Student: The target is single-stranded DNA-binding protein from Burkholderiales: MLEALATGKLHGTAKTQTGKNGKSFTTCKVRTPMTNGESVFVNVITFDESVGAGLLALGDGDGVALAGTLSVSTWTNRDGVAKPSIDLVASALLTVHHIRKRRQAMEPARDNEHQRLVAEYPDFGGQ

The starting nanobody is: QVQLQESGGGLVQAGGSLRLSCAASGNHFVIISMGWYRQAPGKERELVASIFYDGDTKYADSVKGRFTISRDNAKNTVYLQMNSLKPEDTAVYYCAADIYRFFDDDDDDDGTYDYWGQGTQVTVSS

This is the structural model for those sequences.
Amino acid sequence: MLEALATGKLHGTAKTQTGKNGKSFTTCKVRTPMTNGESVFVNVITFDESVGAGLLALGDGDGVALAGTLSVSTWTNRDGVAKPSIDLVASALLTVHHIRKRRQAMEPARDNEHQRLVAEYPDFGGQ
Amino acid sequence: QVQLQESGGGLVQAGGSLRLSCAASGNHFVIISMGWYRQAPGKERELVASIFYDGDTKYADSVKGRFTISRDNAKNTVYLQMNSLKPEDTAVYYCAADIYRFFDDDDDDDGTYDYWGQGTQVTVSS
């Protein structure tokens, strides 16, 4: 079992569907940049209602971070070319609120406020 | 391509047990739910048991307490443990899966697809 955190931008919009047991699930695609300058798509499905609602509130191009169980495989397109498939069953979503909260913690970073930020960081070993 | 393969059927005396297996093979999919249906001669196909991705289960009233459905996510396999078998349980048992498929060429084809096994005979003699 491979657990991963994938980050990128929402490609299009998320969709919700109802399974045969009456429970809903939500799907989307995330464009993830790679270090070689190329992008890959991560196919996302979630059975968690909170994650699904969070994805549905986002629009095309919005930043996302998703955690879950990752599967990597290959598929063959109609031209016979093997392509990678990256599929994620998501169990957690980091939202724009999480990014905004991180930005707010950095906005009062004046030079005379540097000591407050350092005091929050020196405790890395005190987990 | 997703394929479903059943195994474990056969002949058993009333009161006996059998364990059916259904393995899903292929790439690029997520199993939303899997289950077992059965069809006796002259009757319509009926749901026996199903299991959803989160482990939620459903059973036909006629098998509650006797049959147990379970899944092994690492193997993409679903099991039906059938205990206290009765002659009326005689049927062809079909595995079915509700599977979400992703397509990379154009995402309009992404969606839920139903897959069925070829069936396995269960015969319970009195």

Tutor: Every structure and binding outcome here is a computed prediction, not a measurement.

Student: Numbering each chain sequentially, what does the binder mutation Phe102Tyr do in CDR3?

Tutor: It is computed to be neutral, so the starting design remains our reference, the best so far. Tyrosine keeps the target's Asn43 and Asp87 but leaves its Val44 and Ile45, while polar contacts elsewhere come and go.

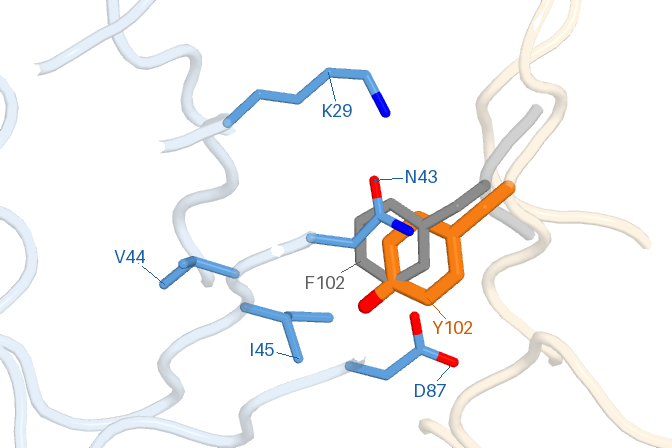
Phe102Tyr near target Asn43, Ile45 and Asp87, with the old side chain gray, the new orange and the target blue. Throughout, dashed lines are the polar contacts of just the one model drawn; some don't hold up in repeat predictions, and the text doesn't count them.

Student: And Phe103Tyr next door?

Tutor: Predicted binding is about the same, and the reference stands. Phenylalanine only grazes target Lys29; tyrosine gains a backbone hydrogen bond to it, but binder Asp105 loses its salt bridge to target Arg78.

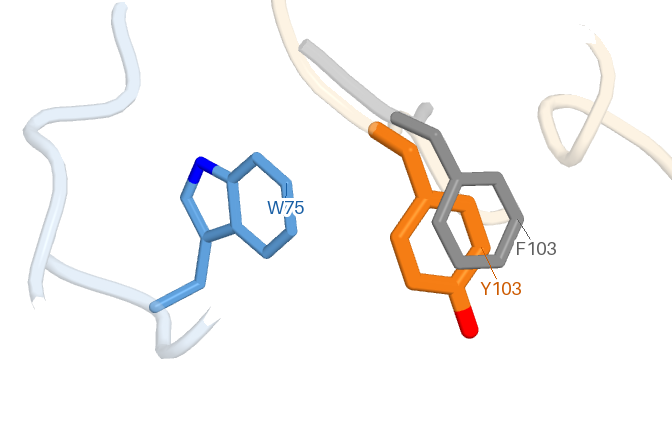
Phe103Tyr beside target Trp75.

Student: What about Asn27Thr/Phe102Glu/Asp104Ile?

Tutor: That is expected to hurt. Thr27 trades target Ser73 for a hydrogen bond to Thr74's backbone, and Ile104 leaves target Trp75 for Phe41 and Pro84. Glu102 loses target Ile45 and puts negative charge near its Asp87, a plausible penalty, though not isolated here.

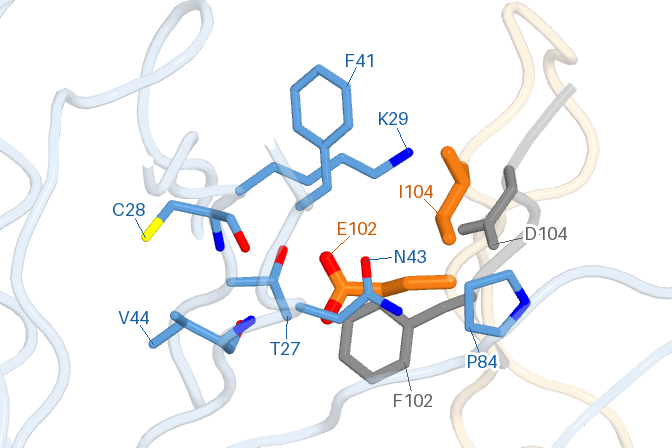
Phe102Glu/Asp104Ile with target Phe41, Asn43, Val44 and Pro84.

Student: How does Phe29Lys/Tyr53Val/Asp54Tyr/Asp110Tyr fare?

Tutor: It is expected to be a far weaker binder. The complex cannot be modelled reliably, so its contacts are unknown. In the reference, Tyr53 rests on target Phe47 and Val89, while Asp54 and Asp110 pair with target Lys23 and Lys29. Removing that ring and both charges may cost too much.

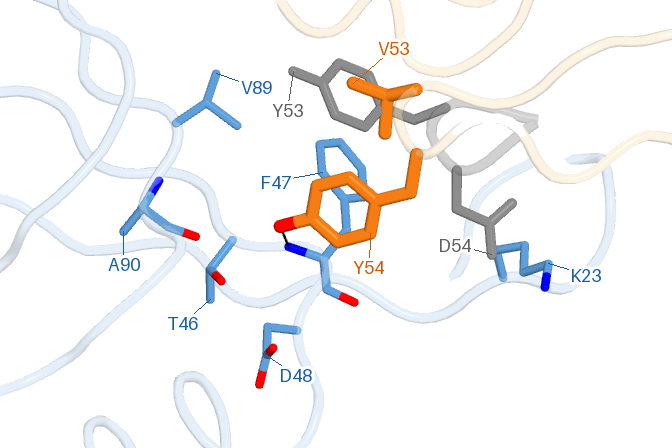
Tyr53Val/Asp54Tyr with target Lys23, Phe47 and Val89.

Student: And Val30Leu/Phe102Gln/Asp114Trp?

Tutor: The modelled interaction gets weaker. Leu30 keeps valine's partners, but Gln102 retains only target Asn43, and Trp114 replaces a salt bridge to target Lys20 with packing. Lost hydrophobic contact and lost charge pairing could both contribute.

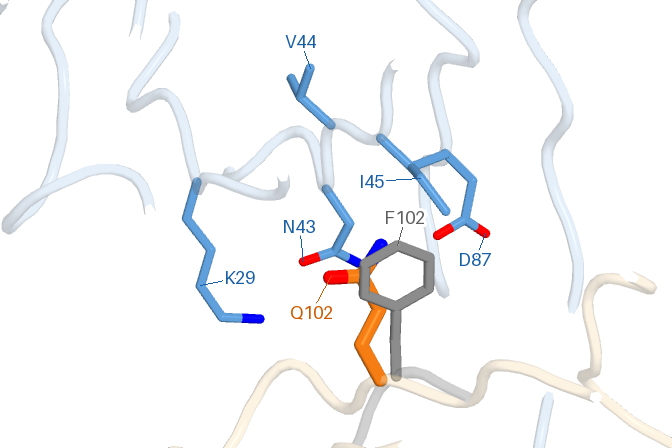
Phe102Gln near target Asn43, Ile45 and Asp87.

Student: What does His28Arg do in CDR1?

Tutor: It is expected to help, and becomes the reference. Histidine hydrogen-bonds to target Ser85 and Asp87; arginine gives up those bonds and lies against target Trp75 and Ser85. A long cationic side chain suits an aromatic face, which may explain the gain.

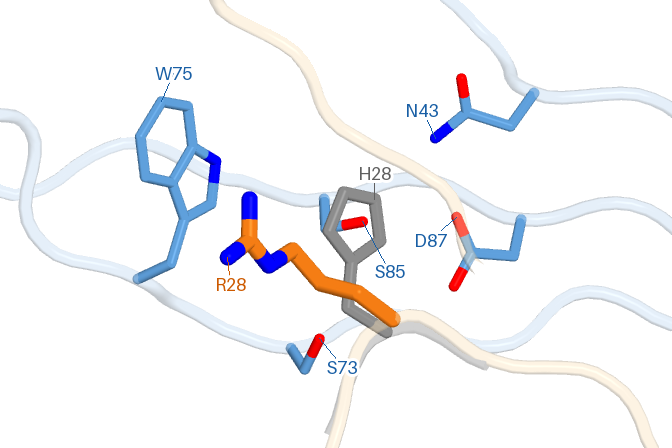
His28Arg with target Trp75, Ser85 and Asp87.

Student: What happens with Asp106Pro?

Tutor: It is computed to be unfavorable. Neither residue holds a lasting target contact, although binder Asp107 stops packing against target Lys29. Proline restricts the backbone, so the effect may come through loop shape.

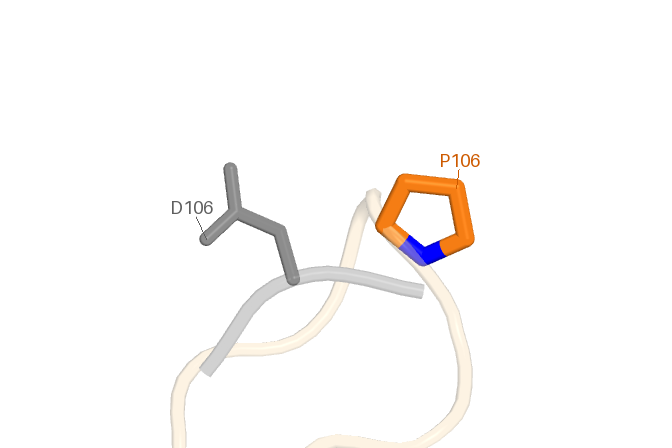
Asp106Pro, with the old binder overlaid on the new pose.

Student: And Asp98Glu?

Tutor: The modelled interaction hardly changes, so it is not kept. Aspartate's salt bridge with target Lys20 gives way to a hydrogen bond to that residue's backbone and contact with neighboring Gly19, apparently an even trade.

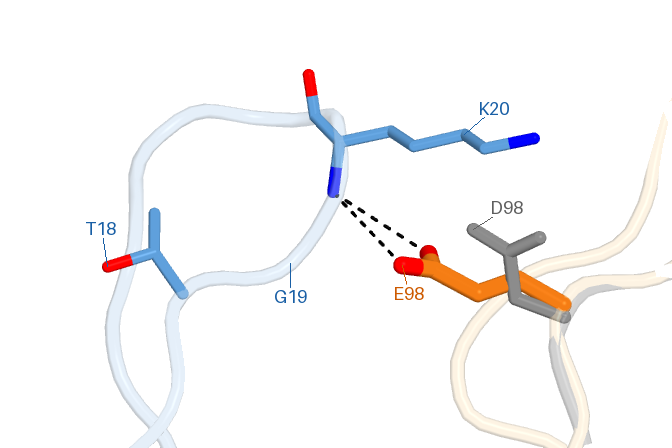
Asp98Glu beside target Gly19 and Lys20.

Student: What about Phe52Tyr/Tyr53Leu/Tyr100Phe?

Tutor: This round is expected to hurt badly. Tyr52 loses target Lys23 and Phe47, and Leu53 loses target Val89. Phe100 keeps the ring's packing and adds target Gln17, but lacks the hydroxyl to bond with target Thr27. These losses cannot be weighed separately.

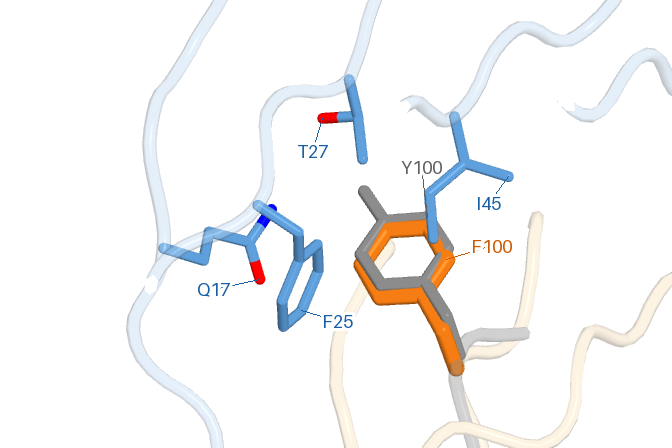
Tyr100Phe among target Gln17, Phe25, Thr27 and Ile45.

Student: And Arg28Gly/Phe52Tyr/Tyr100Ile/Phe102Trp?

Tutor: The modelled interaction gets much weaker. Gly28 cannot reach target Trp75, and Ile100 loses target Phe25 and Thr27, keeping only Ile45. Tyr52 and Trp102 retain their predecessors' partners, so suspicion falls on positions 28 and 100.

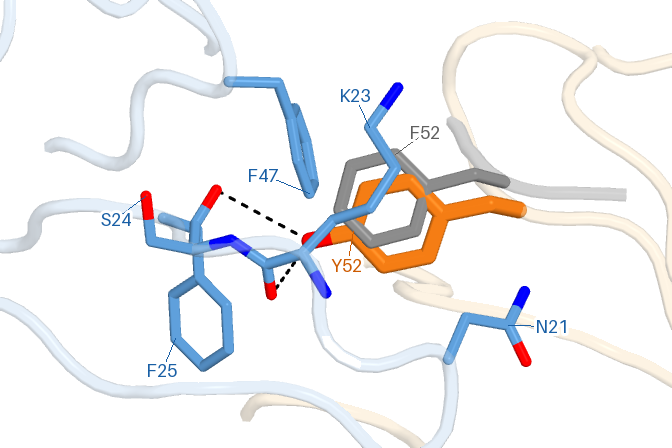
Phe52Tyr with target Asn21, Lys23, Ser24 and Phe47.

Student: How does Ser33Leu/Phe103Ser/Asp106Pro compare?

Tutor: It is computed to be neutral, leaving the reference in place. From previously unengaged positions, Leu33 reaches target Asn21, Pro106 meets target Phe41, and Ser103 brushes target Lys29 and Asn43. Losses elsewhere, including binder Arg28's contact with target Trp75, may cancel the gains.

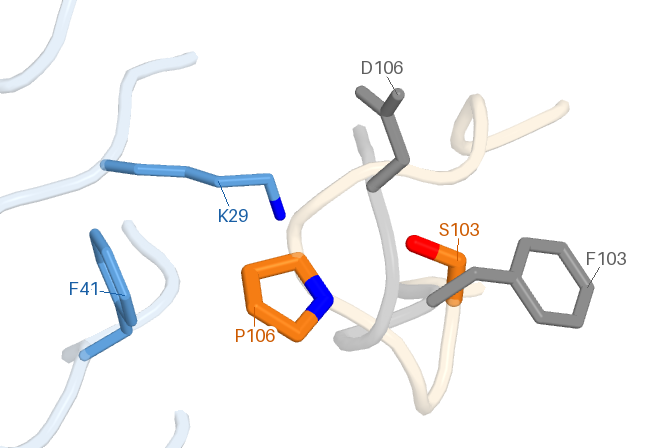
Phe103Ser/Asp106Pro near target Lys29 and Phe41.

Student: What if it is Asp98Glu/Phe103Ser/Asp106Pro?

Tutor: That is expected neither to help nor to hurt, so the reference stays. Glu98 again swaps its salt bridge for target Lys20's backbone, and Pro106 finds target Phe41. Meanwhile, binder Arg28 and Asp107 lose their packing against target Trp75 and Lys29.

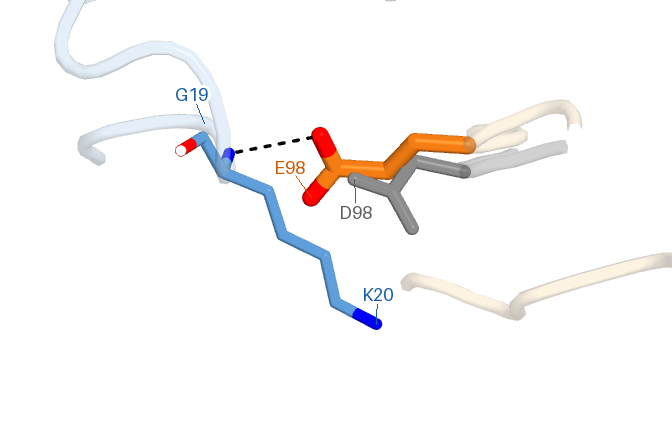
Asp98Glu with target Gly19 and Lys20.

Student: And Ser33Leu/Asp98Glu/Asp104Gly/Asp108Glu?

Tutor: This is expected to be a stronger binder, and all four mutations enter the reference. Leu33 now lies against target Lys20 and Asn21, while Glu98 bonds to Lys20's backbone. Gly104 surrenders aspartate's polar bonds to target Lys29, Asn43 and Trp75, and position 108 still has no stable partner. Closer packing around target Lys20 or a more flexible loop might outweigh those losses, but the contacts do not settle it.

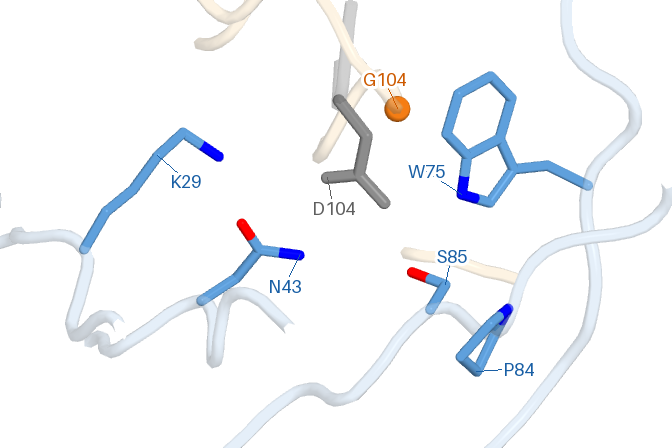
Asp104Gly near target Lys29, Asn43 and Trp75.

Student: What does Phe103Ser/Asp106Pro/Asp110Gly do?

Tutor: It is computed to be favorable and becomes the reference. Gly110 gives up a salt bridge to target Lys29, but binder Ser103, Asp105 and Glu108 gain backbone hydrogen bonds to that lysine. Pro106 settles against target Phe41, and binder Asp107 bonds to target His11. The loop seems to reseat itself. Since Asp106Pro alone is predicted to hurt, its value probably depends on the surrounding sequence.

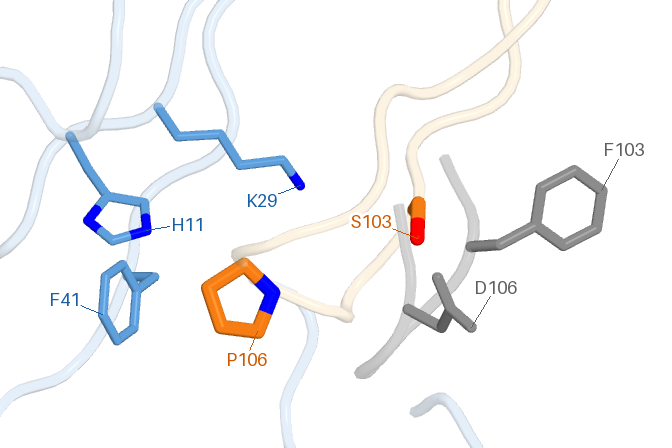
Phe103Ser/Asp106Pro near target His11, Lys29 and Phe41, with the old binder overlaid on the new pose.

Student: What about Arg28Thr?

Tutor: The modelled interaction gets weaker. Arginine touches target Trp75 and Ser85 and bonds to the backbone of target Thr74. Threonine contacts only target Ser73, probably because it lacks the reach.

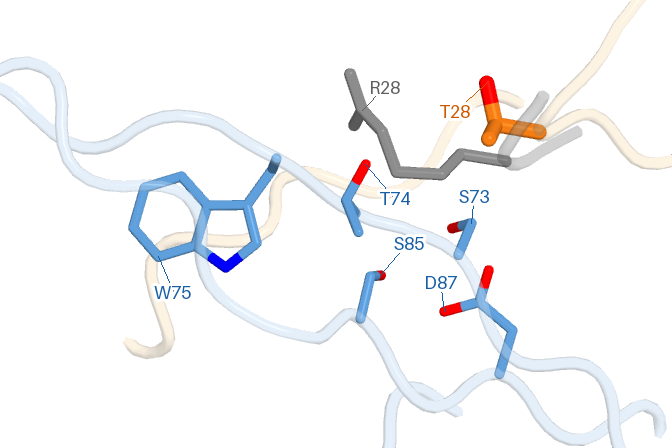
Arg28Thr with target Ser73, Thr74, Trp75 and Ser85.

Student: And Leu33Lys/Tyr53Met/Thr112Asn?

Tutor: Together they are expected to hurt. Lys33 keeps target Asn21 but loses Lys20, perhaps through charge repulsion. Met53 keeps target Phe47 but loses Val89, as leucine does. Position 112 only skims the target either way.

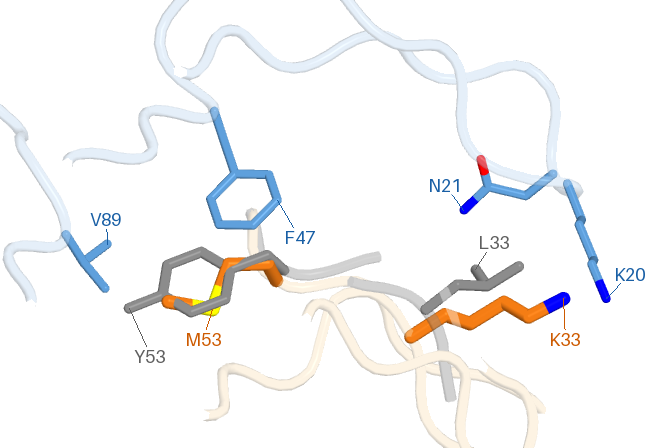
Leu33Lys/Tyr53Met with target Lys20, Asn21, Phe47 and Val89.

Student: Which design comes out best?

Tutor: The one carrying His28Arg/Ser33Leu/Asp98Glu/Phe103Ser/Asp104Gly/Asp106Pro/Asp108Glu/Asp110Gly, expected to be a far stronger binder than the start: QVQLQESGGGLVQAGGSLRLSCAASGNRFVIILMGWYRQAPGKERELVASIFYDGDTKYADSVKGRFTISRDNAKNTVYLQMNSLKPEDTAVYYCAAEIYRFSGDPDEDGGTYDYWGQGTQVTVSS

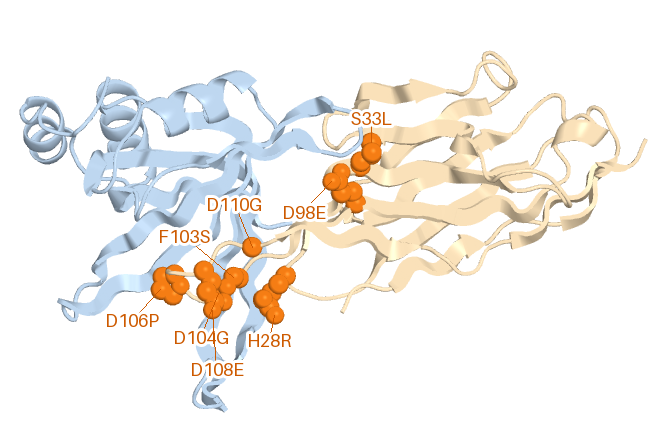
The final complex, with the target pale blue, the binder pale orange and the mutated side chains as orange spheres.

Student: So what does this target want from a binder?

Tutor: The predictions favor hydrophobic cover for the target's Phe25, Ile45, Phe47 and Val89, supplied by binder Val30 and Ile32 and the rings at 52, 53, 100 and 102. They also favor a long arginine at 28 beside target Trp75, the only gain traced to a single mutation.

The target's Lys15, Lys20 and Lys23 pair with binder aspartates at 109, 114, and 54 and 56, while its Lys29 can take backbone hydrogen bonds from CDR3. Binder Leu33 and Glu98, like the loop's serine, proline and glycines, are favored only in combination.

The predictions argue against shortening residue 28. With less certainty, since the mutations come in groups, they also discourage removing the rings at 53, 100 or 102, and placing like charges beside target Asp87 or Lys20.